Researcher: The target is a metallo-beta-lactamase superfamily protein from Flavobacteriales: MDVWGAKLGSAITTNVILPQVLKGSSLELEGEKLEIIGLDNFPAKTFIYIPSSKAVLGGINVFSDNFHLWMADAQTTEARNSWISILEQIDTLKPTIVIPAHGNSKTTLNLSSVKHTKEYIQFYEEALKTKPTSTDLISILKEHYPKATFETALQIGAKVNTGEMKW

The starting design is a 71-residue minibinder: DIEWELEISYELDKNGNVIKLSIVFIILDEDEDEPETVEIVVDFEKKVVYYDGKEFALSELKKILLKIANN

Predicted complex (target, then binder):
Amino acid sequence: MDVWGAKLGSAITTNVILPQVLKGSSLELEGEKLEIIGLDNFPAKTFIYIPSSKAVLGGINVFSDNFHLWMADAQTTEARNSWISILEQIDTLKPTIVIPAHGNSKTTLNLSSVKHTKEYIQFYEEALKTKPTSTDLISILKEHYPKATFETALQIGAKVNTGEMKW
Amino acid sequence: DIEWELEISYELDKNGNVIKLSIVFIILDEDEDEPETVEIVVDFEKKVVYYDGKEFALSELKKILLKIANN
């Protein structure tokens, strides 16, 4: 029953995980293209590209250029490097519009958010090398990003990535 | 101040083809107790974009997204 599969997809997840991996990465609608990218790595980390509009919907991969990142879900160097790889892939598309997963009136809806997200991860990786406490890491991040918002992401991410909280 | 979160989800047919794309803005106004949700659905079977109870072409999707994101 086709209705059964459709209902599960809409009710449960951003991507429904079925015995069949999502097969199409490009969809056409009346001469317009919409590309879903990243399906073969982490379906939850897909992003959408619309070539005719030069637009990217970044999904959870892209944070606003004035936000702290949700680092609790990226706890290893490997996970952080994988995230950077996705951001580099977005950059190669040269979109003129980028819509991050979180934003406000100060968000720049272009590659600025992609650049910010990548640089934040790189800075976070370097900061972790000093083996800080969560308090020290929070202070380092607030000093470097004094106007960034999303306090919950900052607090939980620091506790998780310093080993003071299990996620 | 007004913040938004964006969630993306897919509906698949039995062959694994995407038949619908759902884009949900969750709009958080610090002066409101409940968030507002704004949904955009791209229906690949009917070849239409649904927004605000109306139908649009896919070519209008960027304008709709920017309208919501810029408030």

Where do they meet?

Modeller: Binder strand 1 forms backbone hydrogen bonds with target A101 and G103, while the binder's sheet and helix cover a hydrophobic surface including target L34, I36, I48, L57 and I99. All structures and binding changes here are computed predictions, not measurements.

Researcher: The first trial is L12I, in strand 1, where leucine only grazes target L22. What happens?

Modeller: It ranks about level with the start and is not kept. Isoleucine reaches target Q20 and L22, but binder W4 loses target L109.

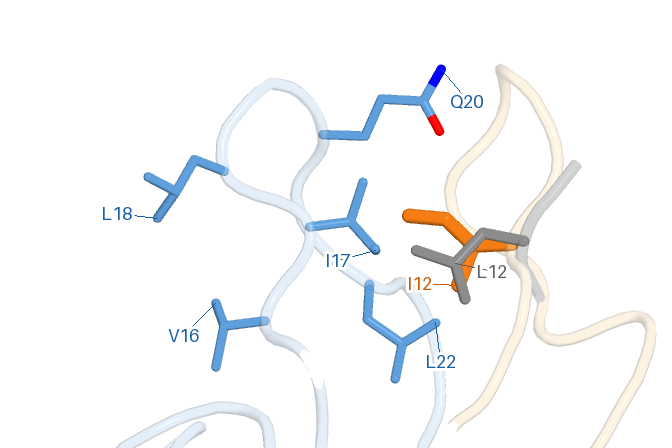
L12I near target Q20 and L22, with the old side chain gray, the new orange and target residues blue. In every panel, a dashed line is a polar contact in that particular model; some don't hold up in repeat predictions, and the text doesn't count them.

Researcher: And E5S with N15K? Strand residue E5 rests on target H102; loop residue N15 brushes target Q20 and K23.

Modeller: Predicted affinity holds steady, so the start remains. S5 hydrogen-bonds to target H102 and K15 makes a backbone hydrogen bond with target K23, perhaps gaining little over bonds to water.

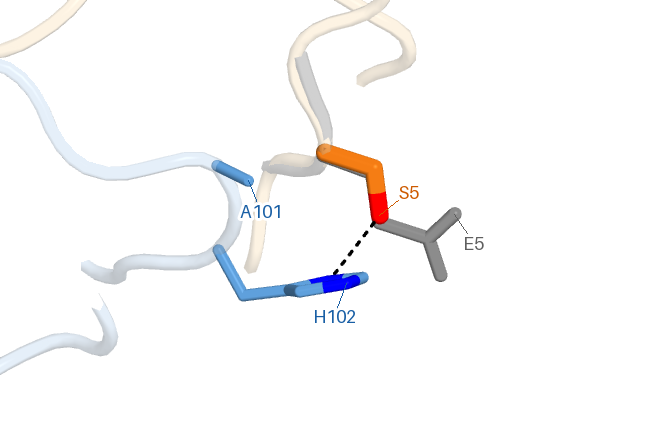
E5S beside target A101 and H102.

Researcher: What about E3Q, L12I and F25A? Strand 1's E3 and L12 make only slight contacts; strand 2's F25 meets target I99.

Modeller: The ranking hardly moves, and none is retained. Q3 packs against target F67 and I12 against L22, while A25 loses contact. The F25 ring may be dispensable, or its loss offset.

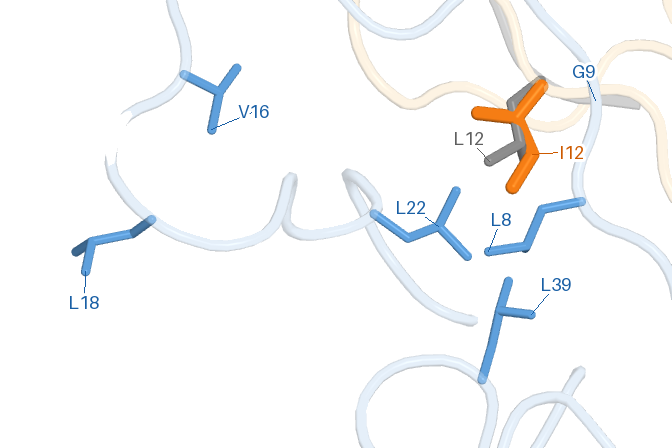
L12I among target L18, L22 and L39.

Researcher: How does L21I fare? This strand 2 leucine touches target L34 and I48.

Modeller: It ranks higher and becomes the running best. Isoleucine keeps both partners and adds target I36 as the pose shifts. Its branching near the backbone suits strands and probably fits this hydrophobic patch better.

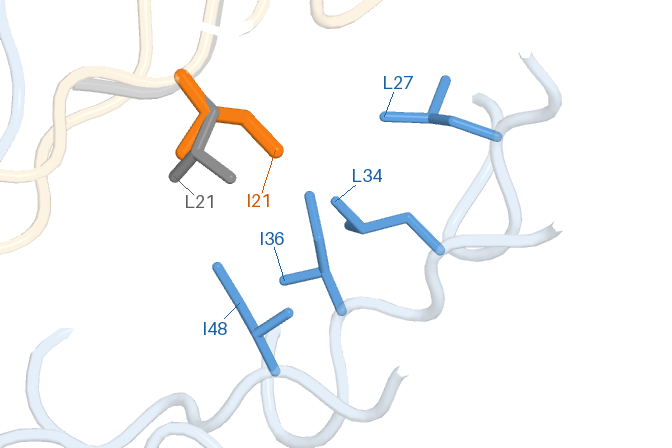
L21I with target L34, I36 and I48.

Researcher: And L12V with F44L? L12 now touches target P19; loop residue F44 covers target L27 and L34.

Modeller: The modelled interface deteriorates, so both are dropped. V12 meets target L18 and L22, while L44 keeps only L27. Smaller side chains may bury less surface, though neither mutation is tested alone.

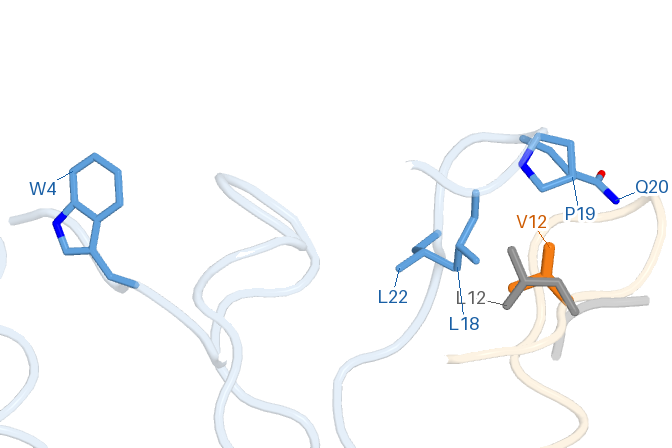
L12V near target L18, P19 and L22.

Researcher: What of A57K, S59N and K62Q? Loop residue A57 skims target E30; on the helix, S59 skims target E32 and K62 contacts S53 and I97.

Modeller: They tie with the running best, which stands. N59 settles against target E32, Q62 keeps lysine's partners, and K57 forms no salt bridge with target E30.

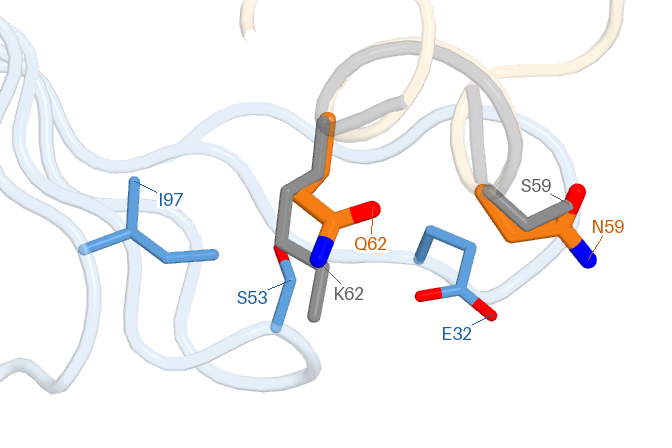
K62Q and S59N with target E32, S53 and I97.

Researcher: And E5K, A57V and L66A? E5 touches target H102, A57 grazes E30, and helix residue L66 lies against target I97 and L109.

Modeller: Predicted affinity decreases, and the set is discarded. The pose shifts; K5 and V57 keep the same contacts, but A66 scarcely reaches the target, suggesting a cost from lost hydrophobic packing.

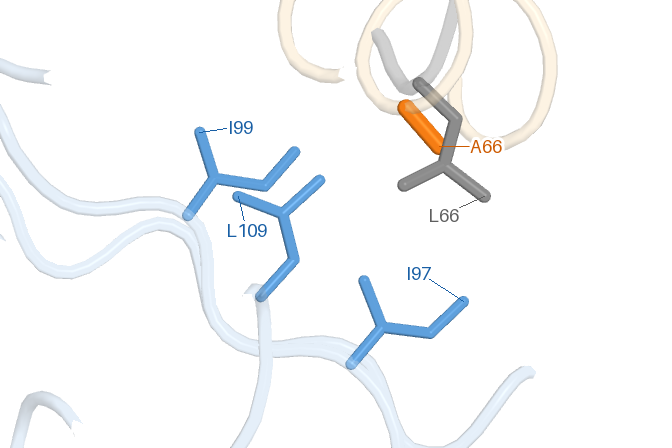
L66A beside target I97, I99 and L109.

Researcher: What do L12F and A69V do? L12 rests on target P19, and helix residue A69 on target L109.

Modeller: The pair is superior by the score and joins L21I in the running best. F12 reaches target L39, as does binder Y10; V69 stays on target L109, and binder D1 gains a hydrogen bond. Added hydrophobic bulk at either position could explain the result.

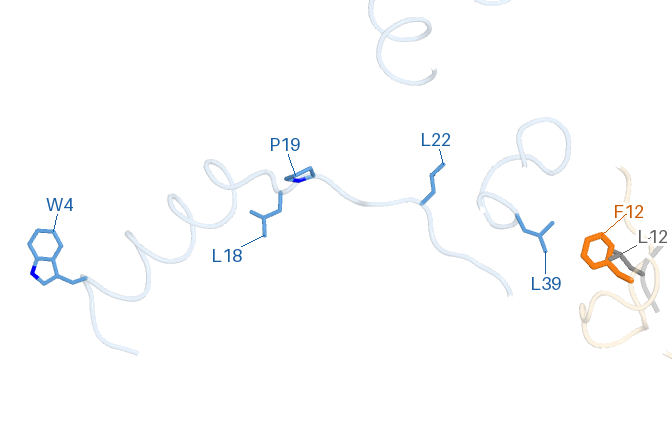
L12F among target L18, P19 and L39.

Researcher: And K47M with L58K? Strand 4's K47 touches target L29; helix residue L58 touches target L29, E32 and L34.

Modeller: That variant is less likely to bind, by the model, and is set aside. M47 keeps target L29. K58 forms a salt bridge with target E32 but loses L34, as does binder I21. The charge pair may not repay the lost packing.

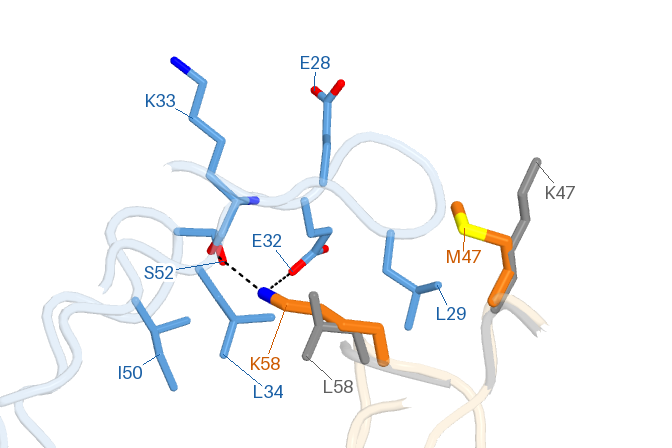
L58K and K47M near target L29, E32 and L34.

Researcher: What about D1G? The terminal aspartate hydrogen-bonds to target S105.

Modeller: Predicted affinity is essentially unchanged, and D1 stays. Glycine hardly contacts S105, so that bond seems to contribute little.

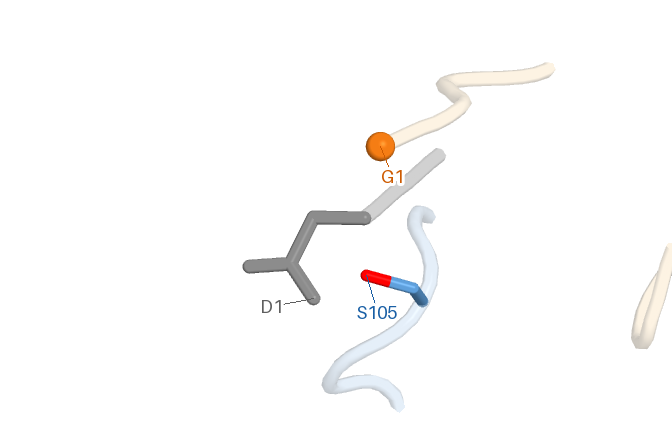
D1G beside target S105.

Researcher: How about Y10I, F44Y and L61R? Strand 1's Y10 contacts target I36 and L39 and hydrogen-bonds to T46. F44 touches target L27, E28 and L29; helix residue L61 touches target I50.

Modeller: This ranks far lower and is rejected. No reliable pose emerges, so the new contacts are unknown. Removing tyrosine's ring and hydroxyl, or placing a charge against target I50, are plausible causes.

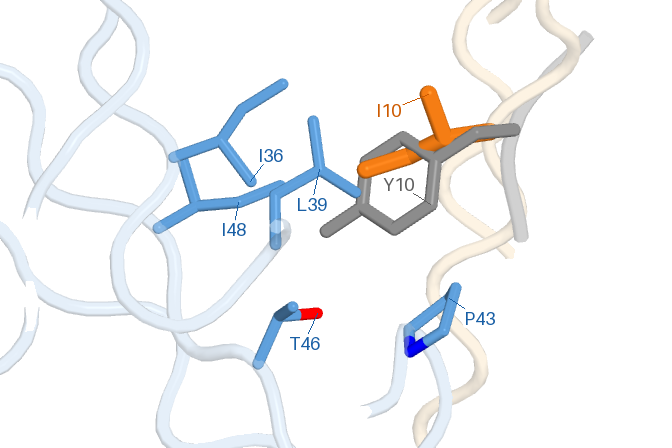
Y10I, with the variant laid onto the earlier pose, near target I36, L39 and T46.

Researcher: And V48L, A57H and V69W? Strand 4's V48 grazes target L29, A57 grazes E30, and V69 sits against target L109.

Modeller: The modelled interface deteriorates sharply, so none carries forward. L48 and H57 offer little contact. W69 spans target I99 and L109, while binder L6 trades target L57 for I99. Tryptophan may be too bulky here, though its effect is not isolated.

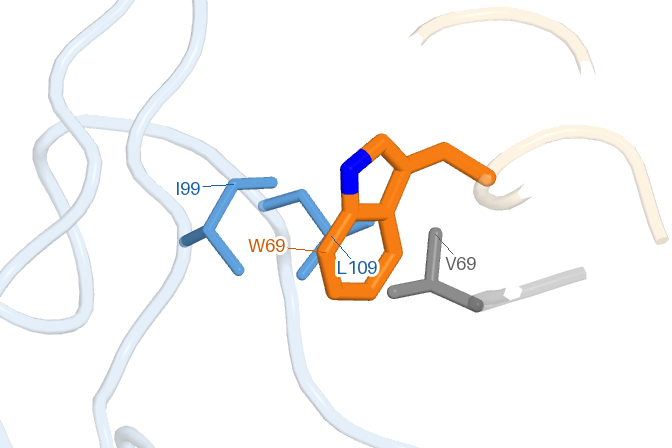
V69W by target I99 and L109, with the old binder laid onto the new pose.

Researcher: What happens with L6F, L58I and K62L? Strand 1's L6 touches target L57 and A101, L58 touches target L29, E32 and L34, and K62 meets target S53.

Modeller: Predicted affinity increases, and all three enter the running best. F6 keeps its backbone bond and adds target G59, I99 and P100. L62 meets target A55 and I97, while I58 retains only L29. Fuller nonpolar packing at positions 6 and 62 may be responsible, but the credit cannot be divided.

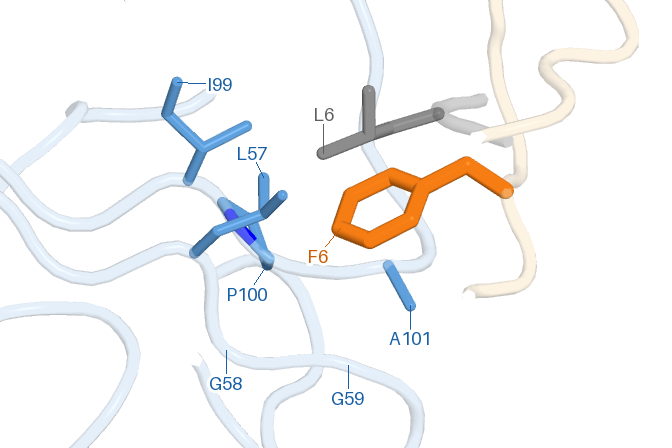
L6F among target L57, G59, I99, P100 and A101.

Researcher: And F44M with F56Y? F44 covers target L27 and L34; strand 5's F56 has no stable target contact.

Modeller: The result is comparable by the score, and neither is adopted. M44 keeps only target L27, and Y56 remains uninvolved.

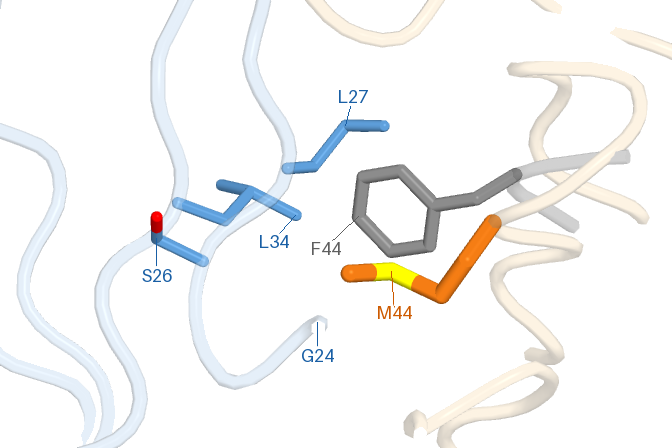
F44M near target L27 and L34.

Researcher: What of E3T, V49I and K63E? E3 lies against target F67; strand residue V49 and helix residue K63 lack lasting target contacts.

Modeller: Binding is about as likely, by the model, so the running best stands. T3 only brushes target F67, G103 and N104; the other two stay off the interface.

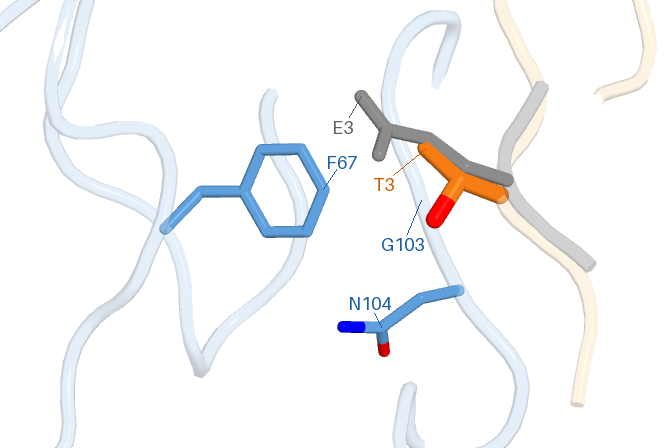
E3T with target F67, G103 and N104.

Researcher: And E3T with the helix mutations L65I and N70Q? E3 meets target F67, L65 meets target L57, and N70 skims target L109.

Modeller: The rank is similar, and they are left out. T3 again makes little contact. I65 adds target I99 and Q70 engages L109, but binder I8 and I23 lose target L57, possibly cancelling any gain.

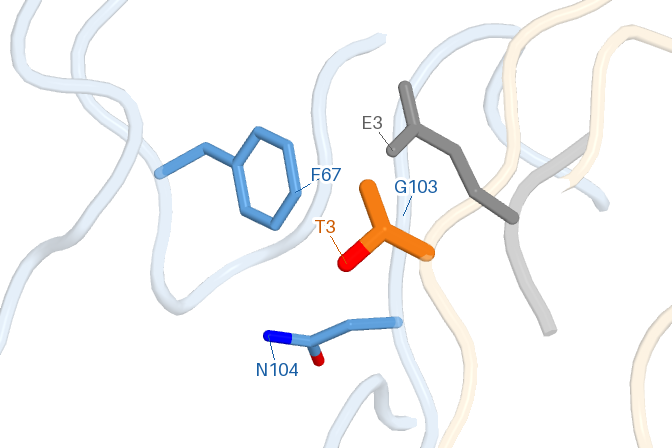
E3T beside target F67 and N104.

Researcher: What about E3T with F44M? E3 contacts target F67, and F44 target L27 and L34.

Modeller: Predicted affinity stays about the same, so neither is kept. T3 loosens from target F67 and M44 loses target L34, suggesting neither contact is essential.

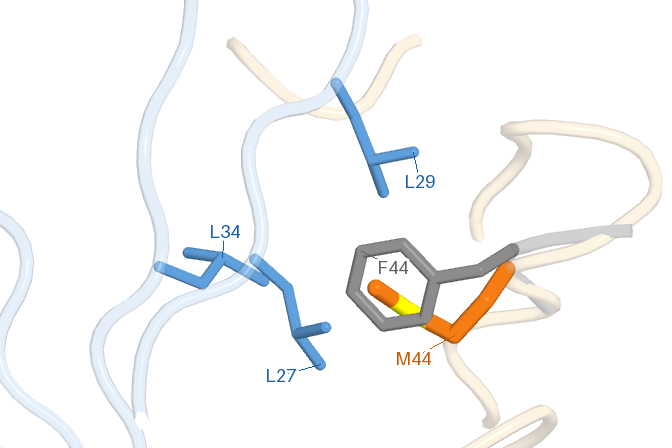
F44M among target L27, L29 and L34.

Researcher: Which design is best overall?

Modeller: The one carrying L6F, L12F, L21I, L58I, K62L and A69V, which ranks far higher than the start and has a confidently predicted interface: DIEWEFEISYEFDKNGNVIKISIVFIILDEDEDEPETVEIVVDFEKKVVYYDGKEFAISELLKILLKIVNN

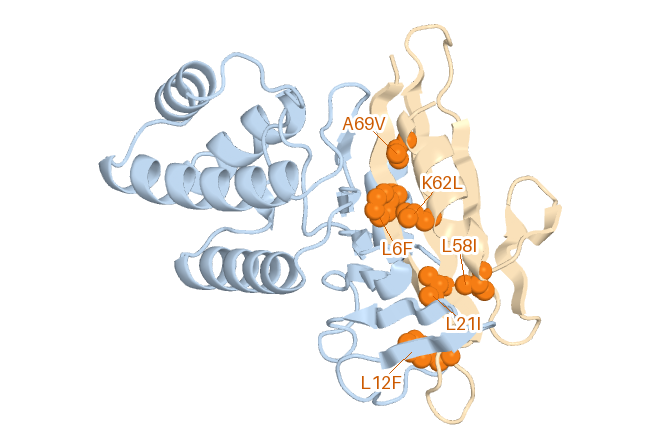
The final complex, with the target pale blue, the binder pale orange and side chains changed from the start as orange spheres.

Researcher: What does this target want from a binder?

Modeller: The predictions favor a strand pairing its backbone with target A101, G103 and S105, supported by broad hydrophobic packing. That strand carries aromatics: W4 against target P100 and L109, F6 against target L57 and I99, Y10 hydrogen-bonding to target T46, and F12 against target L18 and L39. Binder I21, over target I36 and I48, is the only gain traced to a single mutation. On the helix, they favor aliphatic side chains: L62 and L66 against target I97, and V69 against target L109.

Binder positions 1 and 3 tolerate smaller residues, position 44 accepts methionine, and extra polar contacts bring no evident gain. Judging from combined mutations, the predictions disfavor shrinking L66, replacing Y10 with isoleucine, pairing V12 with L44, placing positive charges at 58 or 61, and putting tryptophan at 69.